The target is an MgtE intracellular domain-containing magnesium transporter protein from Oscillibacter.

Target sequence (residues unprefixed): MDDKTRQTINQLNQDPATVQRLLTSQDGRRLVEMMTQANGGAAMQQAAMSAMRGDSARITQMINQLMQSPEGAALVERINQATQK

Starting antibody Fv (chains H: and L:, each numbered sequentially): VH: EVQLQESGPSLVKPSQTLSLTCSVTGDSITSNYWSWIRKFPGNKLEYMGYILRSGKAKYHPSLKSRISITRDTSKNQYYLQLNSVTTEDTATYYCARGGLDYWGQGTSVTVSS VL: DIVLTQSPATLSVTPGDSVSLSCRASQSVYKALHWYQQKSHESPRLLIKYASKLFSGIPSRFSGSGSGTDFTLSINSVETEDFGMYFCQQSKKGPLTFGGGTKLEIK

Computed backbone of the complex, before any changes:
């Protein structure tokens, strides 16, 4: 995982308003869609529940897997640029 | 309309470096991500790697030690360099846009003494 | 690596027949499986993304189904321009991998 993506995840863990803005954005919805199509709805729900309890390890793992595809890597790069200000 | 065109040598000797160019028209290479794929004799396809809008490249793990993907934004071109080729690198090489929605026509490369 | 096995290797049909092509993954890719067509002397063409989403401009006689490890590309009433190679590709886990292909040919 590159440094910019790690920084974005750390920022999102500490900023609920930015998480909400991401989740309602087109890029955020596309990210959730791609992760769901790659992992399944049950796994996504479990990862989301863990993140709500402060454990982002499963979401981070899913993002790492997504970044192994060029579409996923390009989407994550765009999200990093939008969140790192 | 987006068009991609591969160019480069059709014959390369073992241990040499294979260098290919993808020329892109109808889109800016800085507004998307771009890929290299190859097709071996026998119809086996391999996803070699890609270059992101930032200029950062990612590679297939088996090629990581000898592959480089770069670009020249002023020429709207991106490049494949594959070092230390062997006869096993004989293939048709394709450049393709991002989600593999536009492909070049392919260029046949033979590695032979 | 995730291995994709396509069957049959060759499928001989008459125009107007309906056919199904199989792709099986060595481990689950959920819905992260895509289909491409390659006709003779042409480059690959994207047909279907994420198992069942028809790509823009692709005729509706093409459809995809499946999830997990077992996937099918269906062509309802094969037309003469449909003959060629068909490849599946997974994007669940790196490295990205393709199936070995199915050749659809005229009987």
């Amino acid at each position: 995982m590159d440094d910019k993506t790690r920084q974005t995840i750390n920022q999102l863990n500490q900023d609920p308003a930015t998480v909400q803005r991401l989740l309602t954005s087109q890029d955020g919805r596309r990210l959730v869609e791609m992760m769901t199509q790659a992992n399944g709805g049950a796994a996504m729900q479990q990862a989301a529940m863990s993140a709500m309890r402060g454990d982002s390890a499963r979401i981070t793992q899913m993002i790492n897997q997504l970044m192994q595809s060029p579409e996923g890597a390009a989407l994550v790069e765009r999200i990093n640029q939008a969140t790192q200000k | 309309e987006v068009q991609l065109q591969e160019s480069g040598p059709s014959l390369v000797k073992p241990s040499q470096t294979l260098s290919l160019t993808c020329s892109v028209t109808g889109d800016s290479i800085t507004s998307n991500y771009w890929s290299w794929i190859r097709k071996f004799p026998g119809n086996k396809l391999e996803y070699m790697g890609y270059i992101l809008r930032s200029g950062k490249a990612k590679y297939h793990p088996s090629l990581k030690s000898r592959i480089s993907i770069t670009r020249d934004t002023s020429k709207n071109q991106y490049y494949l360099q594959l070092n230390s080729v062997t006869t096993e690198d004989t293939a048709t090489y394709y450049c393709a846009r991002g989600g593999l929605d536009y492909w070049g026509q392919g260029t046949s490369v033979t590695v032979s003494s | 690596d995730i291995v994709l096995t396509q069957s049959p290797a060759t499928l001989s049909v008459t125009p107007g027949d309906s056919v199904s092509l199989s792709c099986r993954a060595s481990q689950s890719v959920y819905k992260a499986l895509h289909w491409y067509q390659q006709k003779s002397h042409e480059s690959p063409r994207l047909l279907i993304k994420y198992a069942s989403k028809l790509f823009s401009g692709i005729p509706s006689r093409f459809s995809g189904s499946g999830s997990g490890t077992d996937f099918t590309l269906s062509i309802n009433s094969v037309e003469t321009e449909d003959f060629g190679m068909y490849f599946c590709q997974q994007s669940k886990k790196g490295p990205l991998t393709f199936g070995g292909g199915t050749k659809l040919e005229i009987k």

All structures and binding changes described here are computational predictions, not experimental observations.

## Mutant 1

H:Tyr33→Arg/L:Tyr30→Asn/L:Lys53→Ser/L:Lys92→Arg is predicted to be strongly deleterious. In the starting design, H:Tyr33 rests on Pro70, Glu71 and Ala74, L:Tyr30 on Ala38–Gly40, and L:Lys92 on Ala38 and Gln65, while L:Lys53 pairs with Glu33. The mutant has no reliable pose, and no single swap can be blamed.

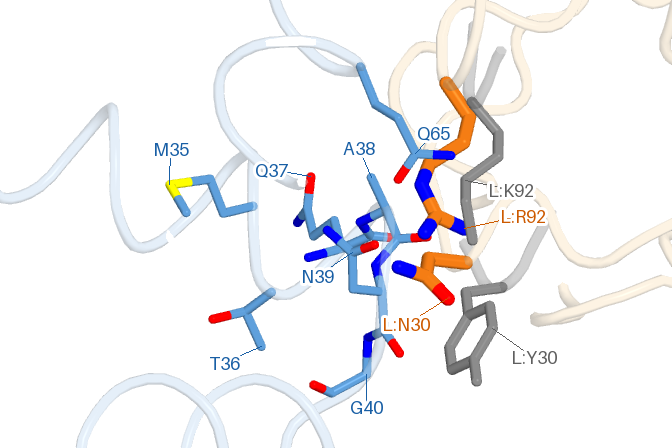
L:Tyr30→Asn/L:Lys92→Arg with target Ala38, Asn39 and Gln65; old side chains are gray, new ones orange and target residues blue. The close-ups each come from a single predicted structure, whose polar contacts are dashed; the text counts only contacts that most of the models share.

## Mutant 2

With H:Leu52→Tyr/L:Tyr30→Gln/L:Lys49→Glu/L:Tyr50→Gln, the modelled interface deteriorates sharply, leaving no dependable pose. Framework residue L:Lys49 forms a salt bridge with Glu71, which glutamate would probably repel. The other swaps alter packing on Ala73, Ala74, Glu77 and Gln37–Gly40.

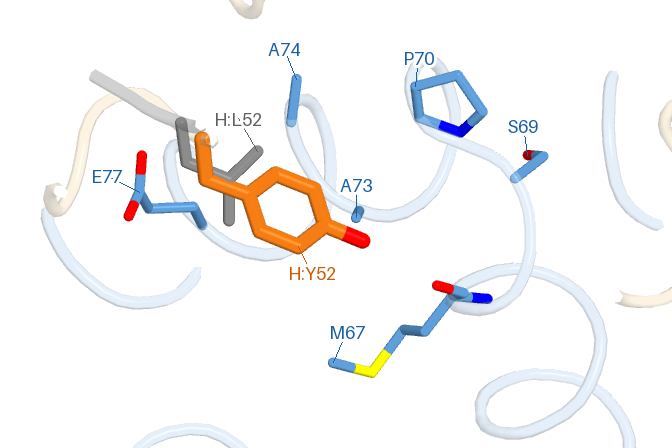
H:Leu52→Tyr with target Ala73, Ala74 and Glu77.

## Mutant 3

H:Arg53→Asn/L:Ala32→Tyr/L:Tyr50→Ile/L:Lys53→Arg is less likely to bind, by the model. L:Ala32 in CDR-L1 lies against Ala38 and shares a backbone hydrogen bond with Gln37, so tyrosine may crowd it. Isoleucine also removes the L:Tyr50 ring from Gln37. The pose is too uncertain to separate these effects.

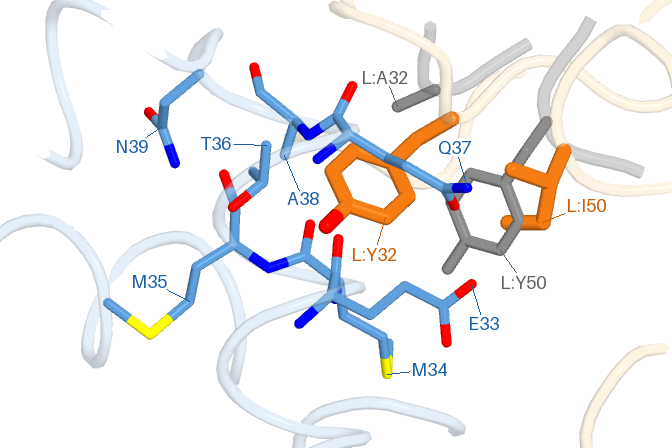
L:Ala32→Tyr/L:Tyr50→Ile with target Met34, Gln37 and Ala38.

## Mutant 4

L:Val29→Asp/L:Tyr50→Phe/L:Ser91→Thr/L:Leu96→Pro is predicted to destabilize the complex severely. L:Val29 and L:Ser91 only graze the target, whereas L:Tyr50 contacts Gln37 and L:Leu96 covers Ser69 and Pro70. No credible pose emerges; aspartate and proline might distort their loops.

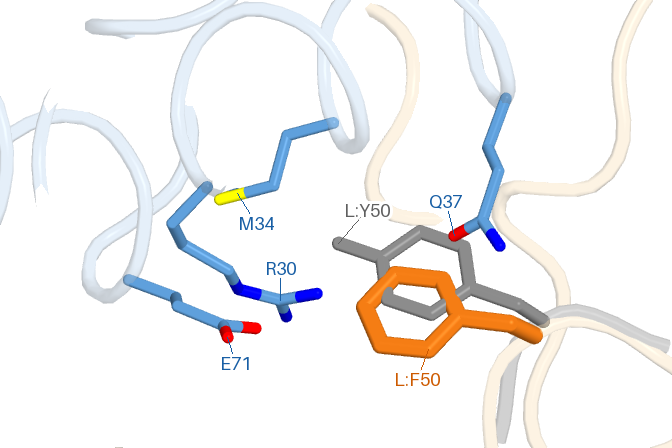
L:Tyr50→Phe with target Met34, Gln37 and Glu71.

## Mutant 5

H:Ser54→Arg is predicted to be highly damaging. This CDR-H2 serine hydrogen-bonds to Glu77 through both backbone and hydroxyl. Arginine offers a complementary charge but yields no reliable pose, suggesting that a short hydrogen-bond donor fits better.

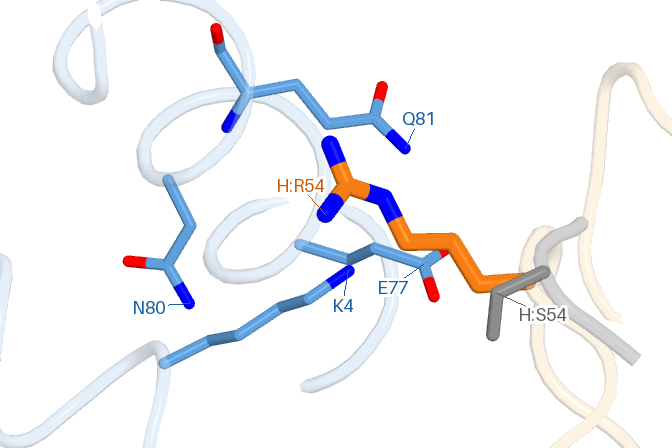
H:Ser54→Arg with target Glu77, Asn80 and Gln81.

## Mutant 6

After H:Leu52→Phe, the modelled interface deteriorates greatly. The CDR-H2 leucine sits on Ala73, Ala74 and Glu77, and the mutant cannot be placed with confidence. Together with the tyrosine in mutant 2, this suggests that the helical patch accommodates aromatic rings poorly.

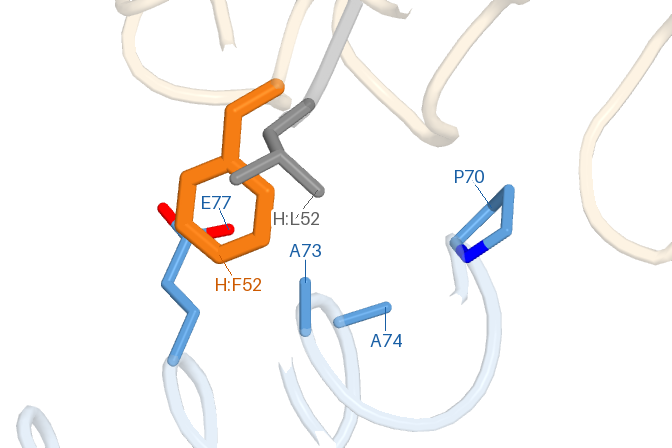
H:Leu52→Phe with target Ala73, Ala74 and Glu77.

## Mutant 7

L:Lys31→Arg/L:Ala32→Gln/L:Lys53→Tyr/L:Ser91→Thr is predicted to be beneficial and becomes the current lead. Where lysine engaged only Gln37, L:Arg31 hydrogen-bonds to the backbones of Gln37 and Ala38 and contacts Ala38 and Asn39. L:Gln32 stays on Ala38 but loses the backbone bond to Gln37. L:Tyr53 trades the Glu33 salt bridge for packing on Gln37, and L:Thr91 remains marginal. Broader coverage of Gln37–Asn39 may explain the gain, which belongs to the four swaps jointly.

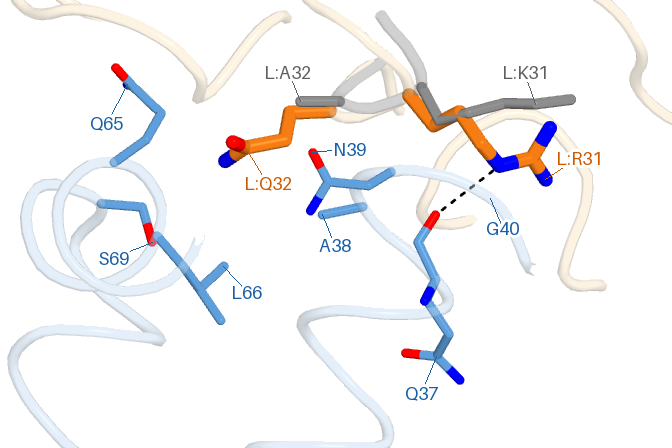
L:Lys31→Arg/L:Ala32→Gln with target Gln37, Ala38, Asn39 and Gln65.

## Mutant 8

L:Arg31→Lys/L:Gln32→Leu is far less likely to bind than the current lead, by the model. No trustworthy pose remains. Lysine has fewer hydrogen-bond donors than arginine, and leucine puts a branched, nonpolar group beside Ala38; either could disturb the fit of CDR-L1.

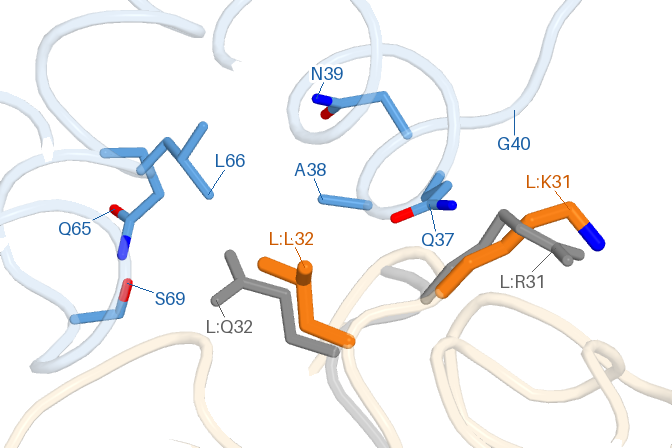
L:Arg31→Lys/L:Gln32→Leu with target Gln37, Ala38 and Asn39.

## Mutant 9

L:Lys92→Leu is predicted to be neutral and is not carried forward. Both side chains lie against Gln65, so this CDR-L3 position appears to supply aliphatic contact without needing a charge.

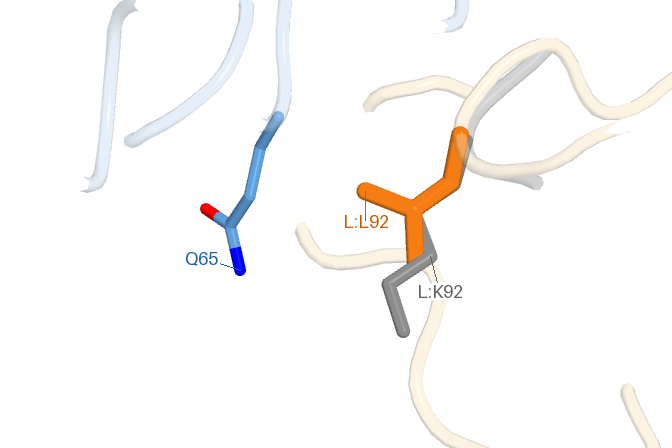
L:Lys92→Leu with target Gln65.

## Mutant 10

H:Tyr50→Glu/L:Tyr50→Leu is predicted to be very deleterious. In the current lead, H:Tyr50 covers Pro70, while L:Tyr50 contacts Gln37 and Ala38 and hydrogen-bonds to Glu71. Glutamate is a poor partner for proline's nonpolar ring, and leucine lacks a hydroxyl. Either could explain the absence of a settled pose.

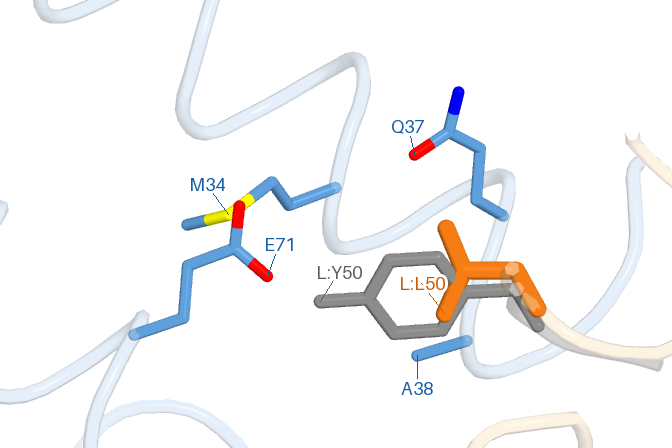
L:Tyr50→Leu with target Gln37, Ala38 and Glu71.

## Mutant 11

H:Tyr50→Phe/H:Arg53→Tyr/L:Tyr50→Leu/L:Lys92→Ser is predicted to destabilize the complex substantially. It keeps a ring available for Pro70 and removes the like charge of H:Arg53 near Arg78, yet gives no reliable pose. L:Tyr50→Leu, shared with mutant 10, is a suspect but is never tested alone.

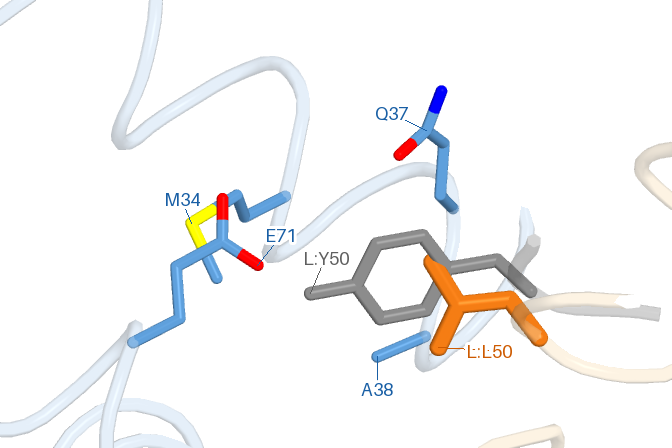
L:Tyr50→Leu with target Met34, Gln37, Ala38 and Glu71.

## Mutant 12

L:Tyr53→Asp is predicted to be severely damaging, and its pose is uncertain. The CDR-L2 ring that lay against Gln37 gives way to a short acid. Besides offering less surface, aspartate may be repelled by Glu33, the partner of the original lysine.

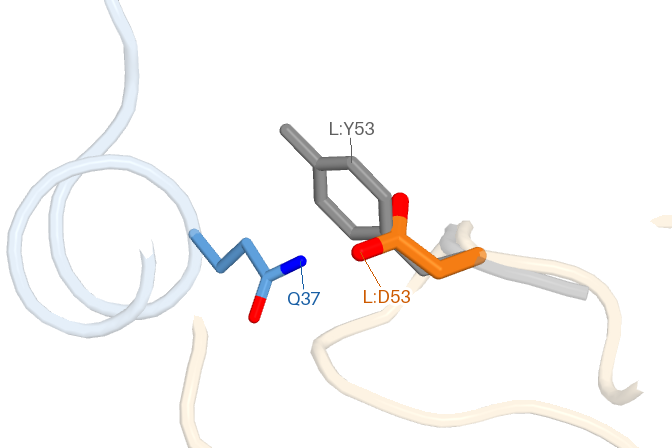
L:Tyr53→Asp with target Gln37.

## Mutant 13

With L:Arg31→Lys/L:Gln32→Ser, the modelled interface deteriorates markedly. L:Lys31 keeps its backbone bond and packing with Ala38 but loses the Gln37 bond and the Asn39 contact. L:Ser32 hardly reaches Ala38, and L:Tyr30 shifts from Gln65 to Asn39. As in mutant 8, the arginine–glutamine pair seems to matter.

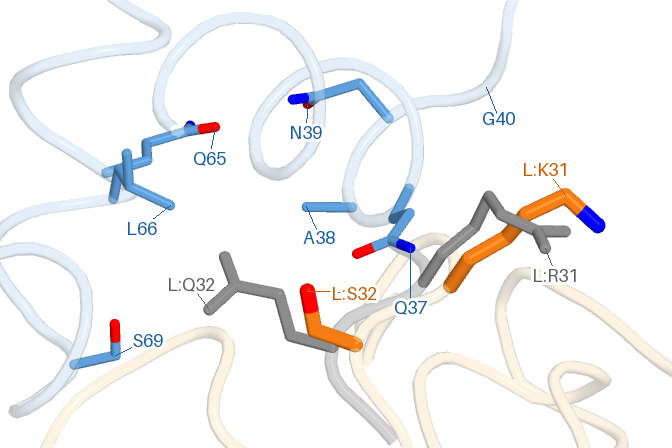
L:Arg31→Lys/L:Gln32→Ser with target Gln37, Ala38, Asn39 and Gln65.

## Mutant 14

L:Tyr30→Asn is predicted to be advantageous and becomes the current lead. The tyrosine lay on Gln65, whereas asparagine only brushes Ala38 and Asn39. However, L:Arg31 gains contact with Gln37, and L:Tyr50 with Met34, so the smaller residue may let its neighbours settle. The same swap occurs in mutant 1, showing that a combination can mask a useful change.

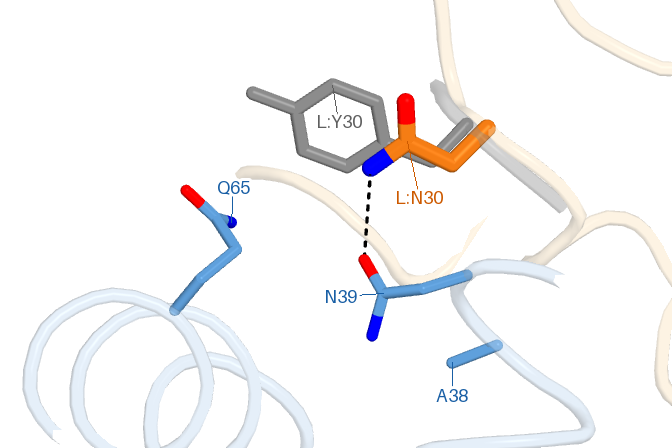
L:Tyr30→Asn with target Ala38, Asn39 and Gln65.

## Mutant 15

L:Tyr53→Glu/L:Thr91→Ser is much less likely to bind, by the model. L:Glu53 keeps contact with Gln37 and adds a hydrogen bond, while L:Ser91 remains peripheral. Elsewhere, L:Tyr50 leaves Met34, and L:Lys92 loses a backbone bond to Gln65. The result echoes mutant 12 in disfavoring an acid here, although the serine may contribute.

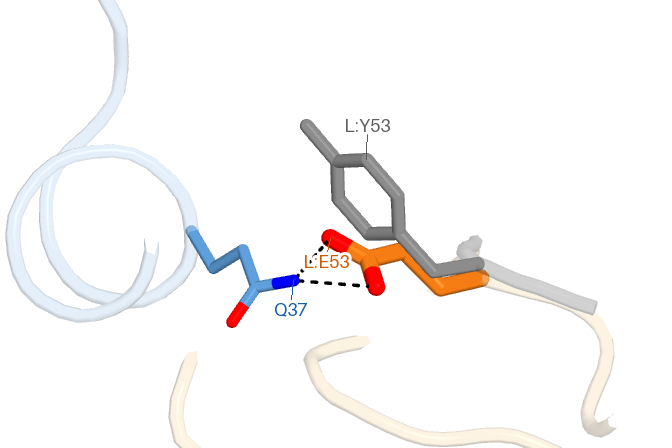
L:Tyr53→Glu with target Gln37.

## Mutant 16

L:Asn30→Tyr/L:Arg31→Lys/L:Gln32→Leu/L:Tyr53→Lys is predicted to be strongly deleterious. It restores three starting residues and repeats the leucine of mutant 8, replacing much of the surface facing Gln37 and Ala38. Without a dependable pose, the individual effects remain unresolved.

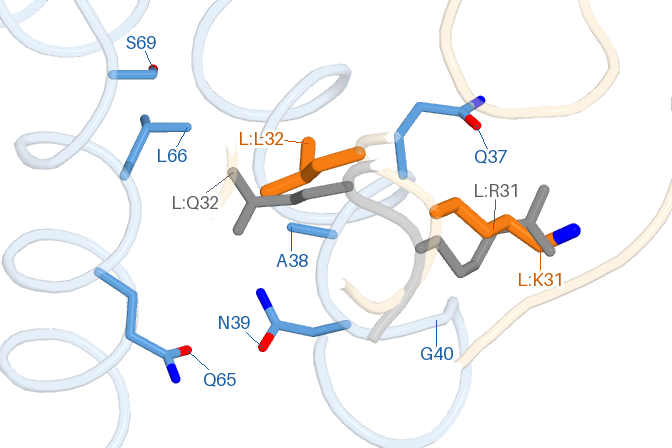
L:Arg31→Lys/L:Gln32→Leu with target Gln37, Ala38 and Asn39.

## Mutant 17

With H:Asn32→Asp/H:Tyr33→Gly, the modelled interface improves, and this mutant becomes the current lead. Glycine gives up the tyrosine's packing on Pro70, Glu71 and Ala74 and its bond to the Glu71 backbone. H:Asp32 lightly touches those residues and Arg78, where asparagine made no steady contact. H:Ser31 gains a backbone bond to Arg78, H:Arg53 moves away from that like charge, and H:Tyr50 and H:Leu52 regain Ala73, though L:Tyr50 loses Met34. Less bulk and an added negative charge may together seat CDR-H1 better.

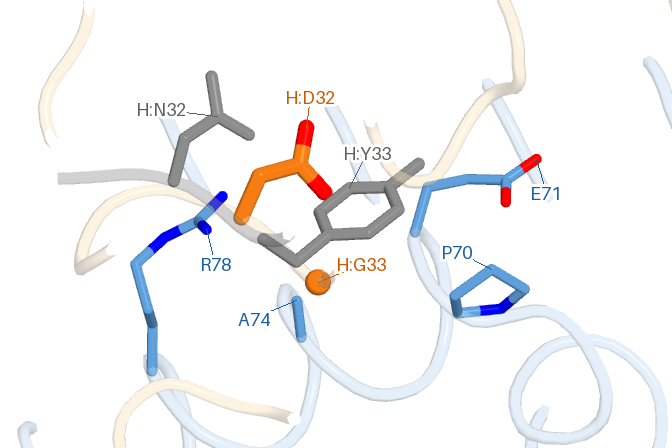
H:Asn32→Asp/H:Tyr33→Gly with target Pro70, Glu71, Ala74 and Arg78.

## Mutant 18

L:Leu96→Lys is predicted to be highly damaging. The CDR-L3 leucine rests on Gln68, and lysine replaces this packing with a backbone hydrogen bond. H:Tyr47, H:Tyr50 and H:Leu52 lose contact with Pro70, Ala73 and Glu77, respectively, suggesting that a charge here unsettles the adjoining heavy-chain surface.

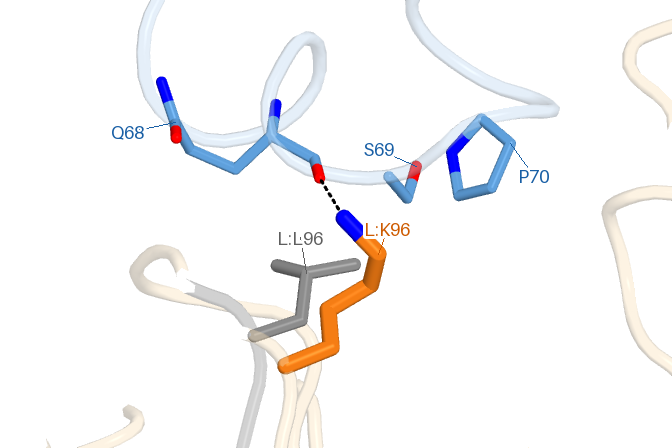
L:Leu96→Lys with target Gln68, Ser69 and Pro70.

## Final design

Mutant 17 is the best design overall, with a confidently modelled interface and predicted binding far better than at the start. It carries H:Asn32→Asp/H:Tyr33→Gly/L:Tyr30→Asn/L:Lys31→Arg/L:Ala32→Gln/L:Lys53→Tyr/L:Ser91→Thr.

Final sequence: VH: EVQLQESGPSLVKPSQTLSLTCSVTGDSITSDGWSWIRKFPGNKLEYMGYILRSGKAKYHPSLKSRISITRDTSKNQYYLQLNSVTTEDTATYYCARGGLDYWGQGTSVTVSS VL: DIVLTQSPATLSVTPGDSVSLSCRASQSVNRQLHWYQQKSHESPRLLIKYASYLFSGIPSRFSGSGSGTDFTLSINSVETEDFGMYFCQQTKKGPLTFGGGTKLEIK

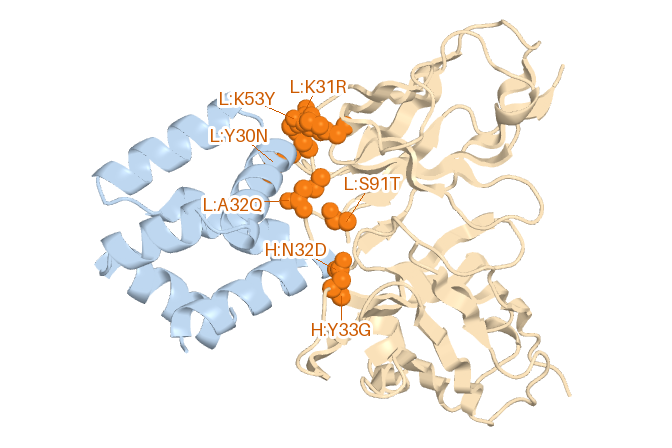
The final complex, with the target pale blue, the binder pale orange and side chains that differ from the start as orange spheres.

On the target's Gln37–Asn39 segment, the predictions favor the L:Arg31/L:Gln32 pair, flanked by tyrosines at L:50 and L:53. Asparagine is preferred to tyrosine at L:30; in the final model it hydrogen-bonds to Gln65, as does L:Gln32 to that residue's backbone. L:Lys49 complements Glu71, and L:92 accepts lysine or leucine.

Along Gln68–Arg78, they favor nonpolar L:Leu96 on Gln68, the rings of H:Tyr47 and H:Tyr50 on Pro70, aliphatic H:Leu52 on Ala73 and Ala74, and small, polar H:Ser54 at Glu77. The compact, acidic H:Asp32/H:Gly33 pair suits the surface near Arg78.

The predictions argue against aromatics at H:52, arginine at H:54, acids at L:53, lysine at L:96 and replacing the L:Arg31/L:Gln32 pair. An added hydrogen bond does not appear to compensate for disturbed packing nearby.